Q: What is the target, and where is its site?

A: It is the YcgL domain of Noc_2718, a putative HAD-like hydrolase from Nitrosococcus oceani. The site spans several strands and neighboring loops.

Q: The target sequence is: QSCAIYRSCKRNDSYLYVESQDDFSRVPGKLLEMLGKLEFVMRLELRPEISLAQANTREVMQMLREKGYFLQLSSREYRRS

The starting antibody Fv is: VH: QVQLQESGPGLVKPSETLSLTCTVSGFNIGASVLHWVRQAPGKGLEWLGVIHKTGITVYNTPFTSRLTISVDTSKNQFSLKLSSVTAADTAVYYCARSKNEALEHWGQGTLVTVSS VL: EIVLTQSPDFQSVTPKEKVTITCRASQSVKTYLHWYQQKPDQSPKLLIKHATTLNSGIPSRFSGSGSGTDFTLTINSLEAEDAATYYCQQSEIGLWTFGQGTKLEIK

Predicted complex (target, then binder):
């Protein structure tokens, strides 16, 4: 499962995962508006056996298949602002 | 402007854990991806793995059981721990920063020797 | 795993000559291939990114070409300071790999 990760410049510590670099066609327009300008972080080939530091590899893969995106927010940064 | 500096013990005993720190000088680099690369004396470059500040981490296959890469964003540091080392782990260890998938910035490297 | 095989392993060259180094991938890496120069006792230095794009500050005598599985680094008029080891590296497949290196020496 291919994945491209972007950082929101508008929302601190928010990251958007999409299936392919520069392809936001499956991301809701209102979500894109909320996130504002996106800065490319990295491409990653997700597979179930790949060890990620986060526990959600299967969740990320499922969301990418089903919705075409996965959104990672930091609630700690949000509460402090 | 971005600078990377590796630090840690230069000598590690067999079977122990190799532990290195990379300090990044620069501003919040939320889009930057940080890598460890090593080079055995007289040999080529070997990619070990990568981490992003969100904790996304990927390890090269031979190292998945022994390697831990972590980040401390409050200190602008990331680290490498390699357990159960042998003489084959003797190398210069580099930290490096990529943008758009090219390794644009490299630390100076630190030699770690595994010897009794 | 993508294996990158460089040719030659070693070449002794004369200044002002054109030098060609090749990198062959075991499967297509599209244009996600990068070239590095490493001088003795120094860190690697990025020369070419994405097969053909010269990195900022790199002399124009360096150029890159190719796509898919076959890539070439060219030094059009070798300078003495170009004596170094050169590596290709792919980023198309998430487990990044380097070629074995090509060492250039000055005659």
């Amino acid at each position: 499962q291919s994945c491209a990760i972007y950082r929101s410049c508008k929302r601190n510590d928010s990251y958007l995962y999409v299936e392919s670099q520069d392809d936001f066609s499956r991301v809701p327009g209102k979500l894109l508006e909320m996130l504002g300008k996106l800065e490319f972080v990295m491409r990653l080939e997700l597979r179930p056996e790949i060890s990620l530091a986060q526990a959600n590899t299967r969740e990320v893969m499922q969301m990418l298949r089903e919705k075409g995106y996965f959104l990672q927010l930091s609630s700690r940064e949000y509460r402090r602002s | 402007q971005v600078q990377l500096q590796e630090s840690g013990p230069g000598l590690v005993k067999p079977s122990e854990t190799l532990s290195l720190t990379c300090t990044v000088s620069g501003f919040n680099i939320g889009a930057s991806v940080l890598h460890w690369v090593r080079q055995a004396p007289g040999k080529g470059l070997e990619w070990l793995g990568v981490i992003h500040k969100t904790g996304i981490t990927v390890y090269n296959t031979p190292f998945t059981s022994r390697l831990t890469i972590s980040v401390d964003t409050s200190k602008n540091q990331f680290s490498l721990k390699l357990s159960s080392v042998t003489a084959a782990d003797t190398a210069v260890y580099y930290c490096a920063r990529s943008k758009n998938e090219a390794l644009e910035h490299w630390g100076q490297g630190t030699l770690v020797t595994v010897s009794s | 795993e993508i294996v990158l095989t460089q040719s030659p392993d070693f070449q002794s060259v004369t200044p002002k000559e054109k030098v060609t180094i090749t990198c062959r991938a075991s499967q297509s890496v599209k244009t996600y291939l990068h070239w590095y120069q490493q001088k003795p006792d120094q860190s690697p230095k990025l020369l070419i990114k994405h097969a053909t794009t010269l990195n900022s500050g790199i002399p124009s005598r360096f150029s890159g070409s190719g796509s898919g599985t076959d890539f070439t680094l060219t030094i059009n008029s070798l300078e003495a300071e170009d004596a170094a080891t050169y590596y290709c590296q792919q980023s198309e497949i998430g487990l990044w790999t380097f070629g074995q290196g090509t060492k250039l020496e000055i005659k």

How should I read the results?

A: Every structure and binding outcome here comes from computation, not experiment. Numbering is sequential along each chain. Binder residues carry VH or VL, and all others are the target's.

Q: What happens with VH V33L, VH G55N and VL G94K?

A: VH V33 rests on V41 and M42, VH G55 shares a backbone hydrogen bond with A53, and VL G94 grazes E45. With the replacements, predicted affinity falls. No reliable pose emerges to show why, and the start is kept.

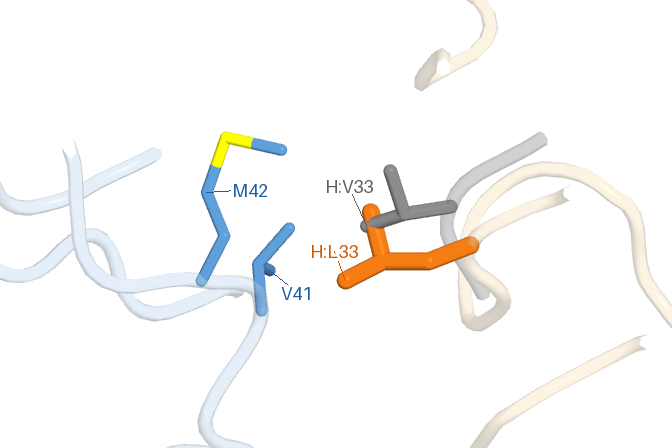
VH V33L beside target V41 and M42, with the old side chain gray, the new one orange and the target blue. The close-ups each come from a single predicted structure, whose polar contacts are dashed; a bond that most other predictions lack is treated as absent in the text.

Q: And VH V33L alone, against V41 and M42?

A: Predicted affinity is about unchanged, so valine stays. Leucine touches the same pair, which suggests that the previous loss involves the other replacements.

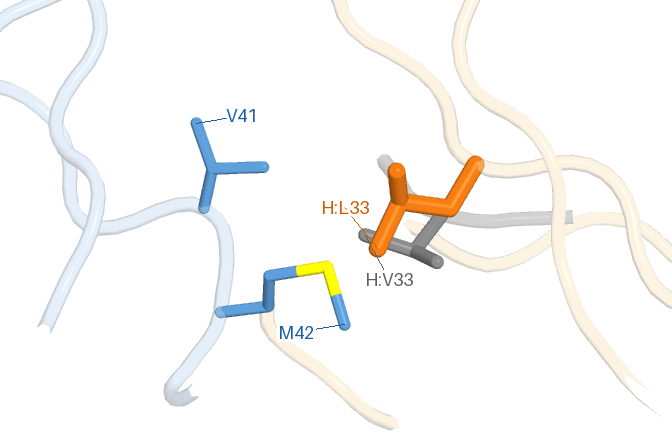
VH V33L with target V41 and M42.

Q: What about VH T57Y with VH E101W?

A: VH T57 brushes S51, while VH E101 forms a salt bridge with R43. The calculation disfavors this step. Losing the charge pair may contribute, but the pose is uncertain.

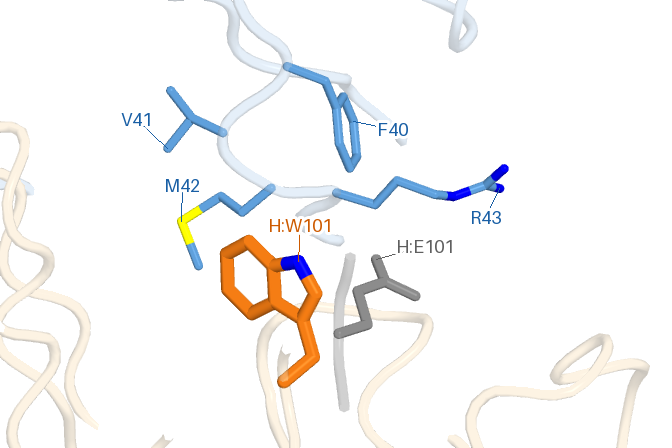
VH E101W with target F40, V41, M42 and R43.

Q: How do VH G30D and VH A31V fare?

A: VH G30 lightly touches R7, Y15 and V41, and VH A31 lies against E39. Predicted affinity holds about level, so neither is kept. Valine meets R7, and aspartate makes a backbone hydrogen bond to Y15, but repulsion from nearby D13 may offset these gains.

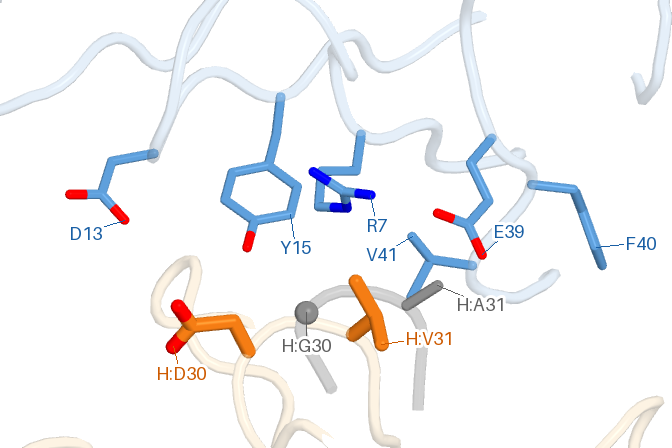
VH G30D and VH A31V with target R7, D13, Y15 and E39.

Q: And VH V58L with VL Y32E?

A: VH V58 contacts L44, and VL Y32 lies against R43. This variant is a poorer predicted binder. It has no dependable pose, and the two effects cannot be separated.

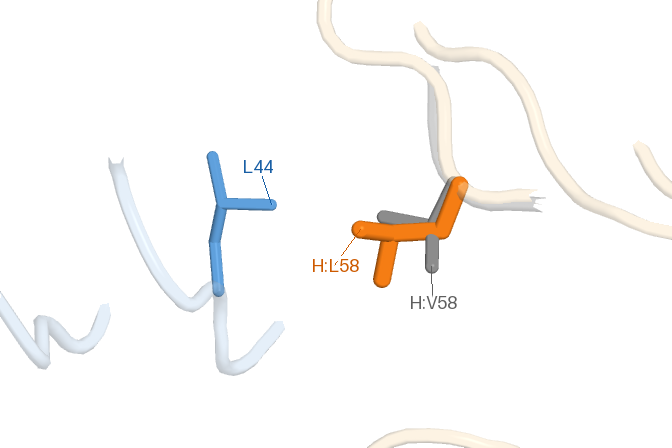
VH V58L near target L44, with the old binder overlaid on the new pose.

Q: What do VH G30W and VH K53M do?

A: VH G30 skims R7, Y15 and V41, while VH K53 pairs with the charge of D13. Predicted affinity decreases. Added bulk or the lost salt bridge could be responsible, though no trustworthy structure settles it.

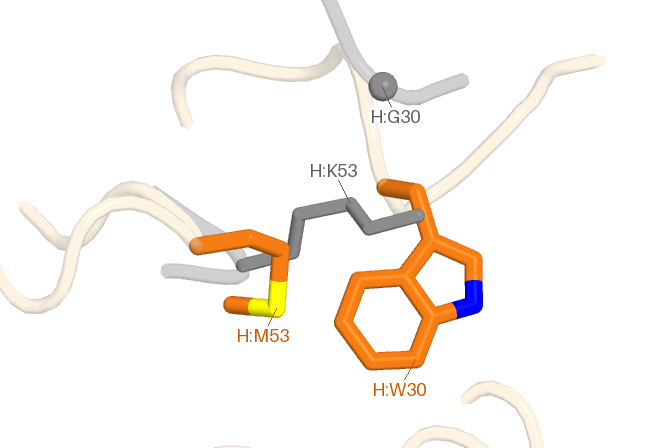
VH G30W and VH K53M, with the old binder overlaid on the new pose and no target residue close enough to draw.

Q: How about VH V58Y, VH E101S and VL L95Q?

A: VH V58 touches L44, VH E101 pairs with R43, and VL L95 has no lasting contact. The step is computed to be unfavorable, leaving the start in place. The pose is unresolved, but removing the partner of R43 is again a possible cause.

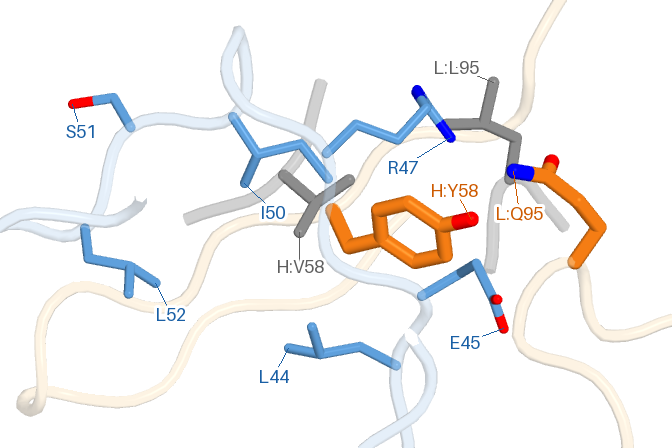
VH V58Y and VL L95Q with target L44, E45, I50 and L52.

Q: What follows from VH T54N, VH I56V and VL G94S?

A: VH T54 rests on Y15, VH I56 on I5, M42 and L52, and VL G94 grazes E45. Predicted affinity rises, making this the best design so far. Asparagine keeps Y15 and adds a backbone hydrogen bond to Q72, valine trades I5 for L44, and serine bonds to the E45 backbone. The added hydrogen bonds may help, though no replacement is isolated.

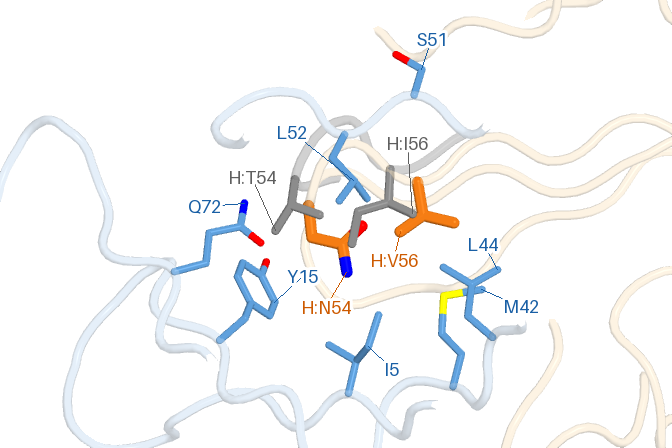
VH I56V and VH T54N with target Y15, M42, L44, L52 and Q72.

Q: From there, what about VH A31I and VH V58L?

A: In this design VH A31 only just reaches R7, as VH V58 does L44. The calculation favors the pair, and both carry forward. Isoleucine settles against R7, and leucine against L44 and I50, so the longer side chains probably fill spare room. That casts suspicion on VL Y32E in the earlier pairing.

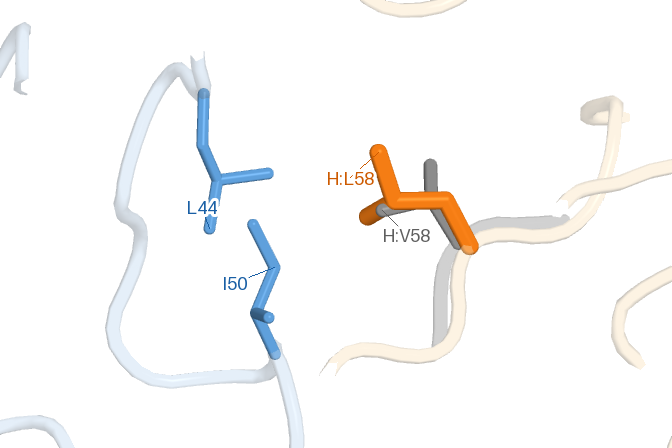
VH V58L with target L44 and I50.

Q: And VH L58W with VH E101N?

A: VH L58 covers L44 and I50, and VH E101 bridges to R43. Predicted affinity falls sharply, so both are dropped. With no reliable pose, crowding by tryptophan and the missing charge remain guesses.

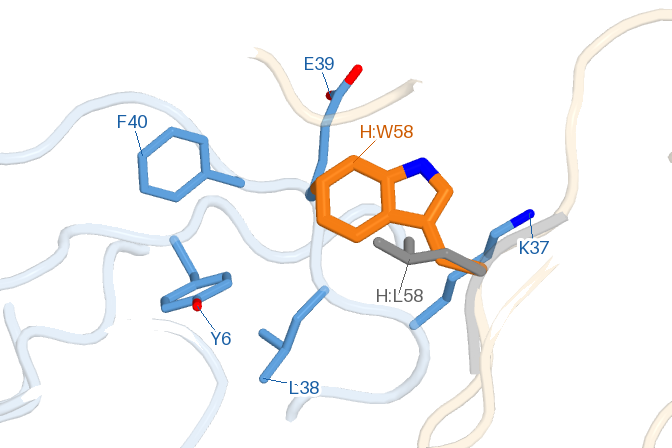
VH L58W near target Y6, K37, L38, E39 and F40, with the old binder overlaid on the new pose.

Q: What comes of VH N54R and VL I93S?

A: VH N54 contacts Y15 and Q72, whereas VL I93 has no stable partner. The result is a better predicted binder and becomes the best design so far. Arginine keeps Y15 and forms a salt bridge with D13, while serine remains unengaged. The charge pair is a plausible reason, but an unproven one.

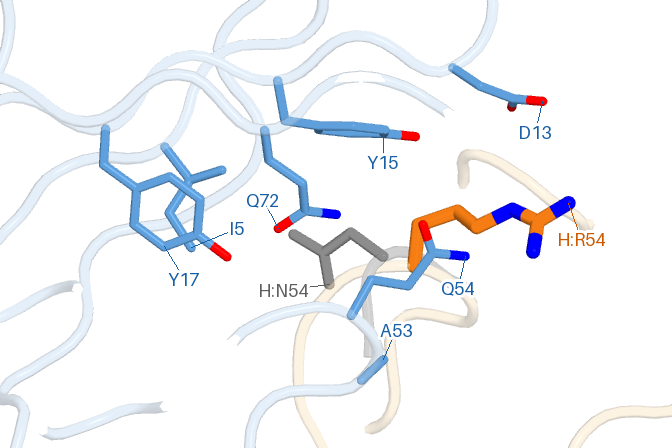
VH N54R with target D13, Y15 and Q72.

Q: How about VH L103F, VL T31S and VL Y32R?

A: Only VL Y32 steadily meets the target, hydrogen bonding to Q21 and leaning on R43. Predicted affinity hardly moves, and none is kept. Arginine preserves both contacts, perhaps compensating for its like charge beside R43. The other two stay unengaged.

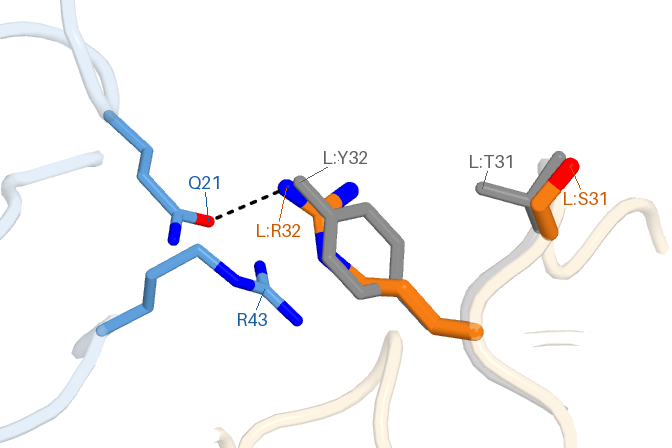
VL Y32R and VL T31S with target Q21 and R43.

Q: And VH V33I, VH N100M and VL E92W?

A: VH V33 touches V41, VH N100 brushes F40, and VL E92 holds R43 by a backbone hydrogen bond and a salt bridge. The set is disfavored by the calculation and dropped. Isoleucine keeps V41, methionine lies on F40, and tryptophan keeps the backbone bond but swaps the salt bridge for packing. VH R54 also nears the like charge of R76. Either electrostatic change could contribute.

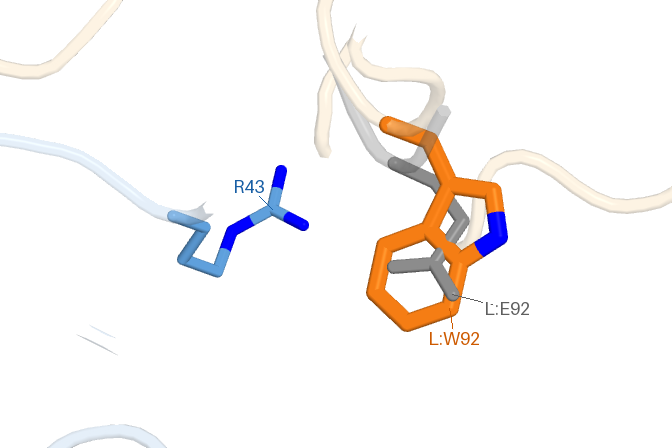
VL E92W with target R43.

Q: What does VH G55I do?

A: VH G55 offers only its backbone hydrogen bond with A53. Predicted affinity increases greatly, giving a new best design so far. Isoleucine retains that bond and nestles among I5, Y15, V41 and M42. Burying this hydrophobic patch likely explains the gain, which comes even though VL E92 loses its salt bridge and approaches E45.

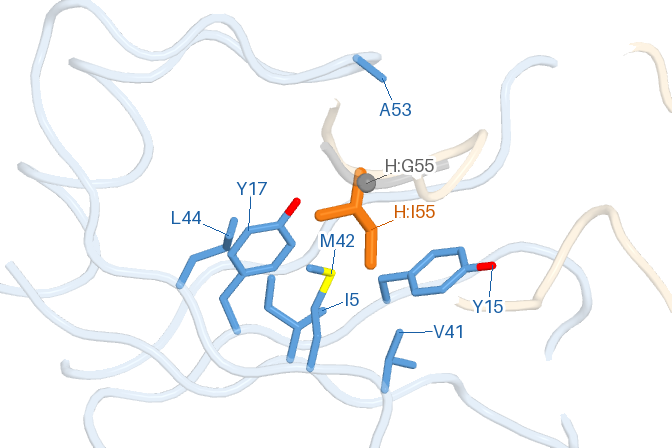
VH G55I with target I5, Y15, V41, M42 and A53.

Q: What about VH H52N with VL Y32R?

A: VH H52 sits on Y15 and V41, and VL Y32 on R43. The step is computed to be roughly neutral and is not adopted. Asparagine merely skims V41 and M42. Arginine bonds to Q21 and lies against the like-charged R43, while VL E92 regains its salt bridge. Gains and losses may cancel.

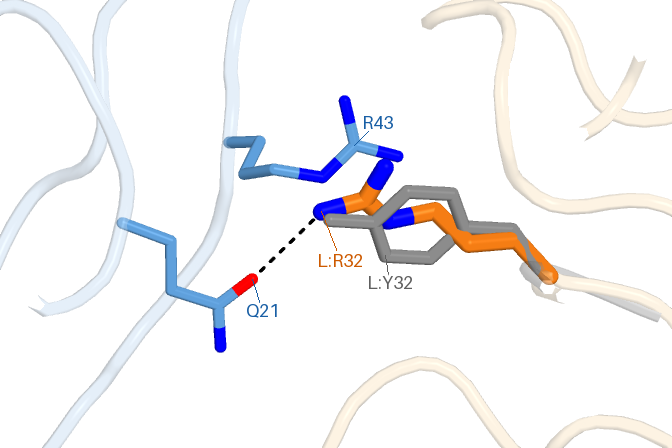
VL Y32R with target Q21 and R43.

Q: How do VH R54N and VL E92T fare?

A: VH R54 engages D13, Y15 and Q72, while VL E92 makes a backbone bond to R43 and sits near E45. Predicted affinity stays similar, so neither is kept. Asparagine hydrogen bonds to D13, Y15, Q54 and Q72, possibly making up for the salt bridge. Threonine keeps the backbone bond without repelling E45.

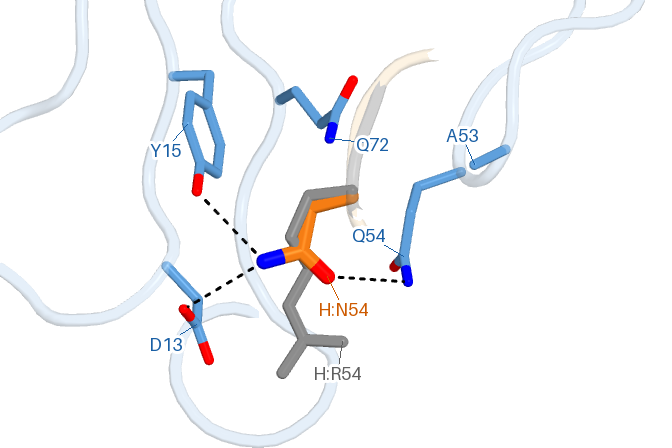
VH R54N with target D13, Y15, Q54 and Q72.

Q: And VH G30S, VH I55V and VL S93D?

A: VH G30 grazes Y15, VH I55 fills the hydrophobic patch, and VL S93 brushes E45. The calculation finds little difference, and the best design so far stands. Serine still grazes Y15, valine loses V41 but keeps the rest, and aspartate forms a salt bridge with R47 that may balance the loss.

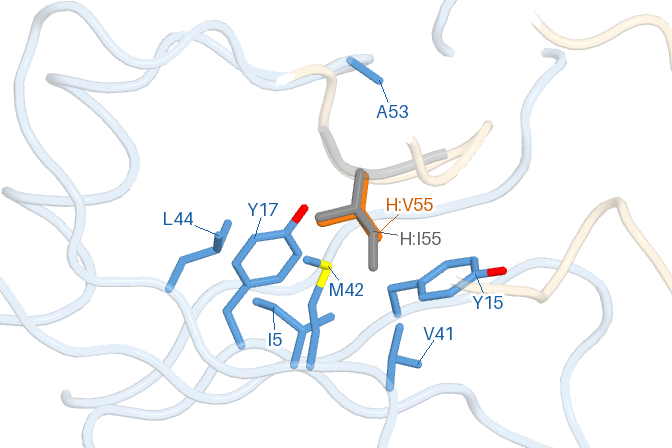
VH I55V with target I5, Y15, V41, M42 and A53.

Q: Which design is best overall?

A: It carries VH A31I, VH T54R, VH G55I, VH I56V, VH V58L, VL I93S and VL G94S. It is a far better predicted binder than the start, with a confidently modelled interface.

Its sequence is: VH: QVQLQESGPGLVKPSETLSLTCTVSGFNIGISVLHWVRQAPGKGLEWLGVIHKRIVTLYNTPFTSRLTISVDTSKNQFSLKLSSVTAADTAVYYCARSKNEALEHWGQGTLVTVSS VL: EIVLTQSPDFQSVTPKEKVTITCRASQSVKTYLHWYQQKPDQSPKLLIKHATTLNSGIPSRFSGSGSGTDFTLTINSLEAEDAATYYCQQSESSLWTFGQGTKLEIK

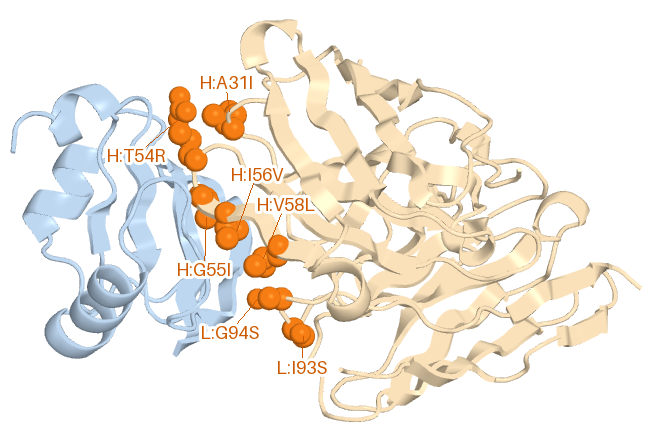
The whole final complex, with the target pale blue, the binder pale orange and side chains that differ from the start as orange spheres.

Q: So what does this target want from a binder?

A: The predictions favor aliphatic side chains from CDR-H2 on its hydrophobic strands. The clearest case is VH I55 against I5, Y15, V41 and M42. VH V56 and VH L58 extend that cover over L44, I50 and L52, while VH I31 meets R7, although these three improve the prediction only as parts of groups.

Around that core, they favor polar partners: arginine or asparagine at VH 54 near D13 and Y15, VH E101 opposite R43, and VL S94 on the E45 backbone. VL Y32 and backbone bonds from VL S91 and VL E92 also hold R43.

They disfavor combinations that remove VH E101, put aromatics at VH 58 or tryptophan at VH 30 or VL 92, or include VH G55N or VL Y32E. Each comes with other replacements, so these are cautions rather than isolated effects.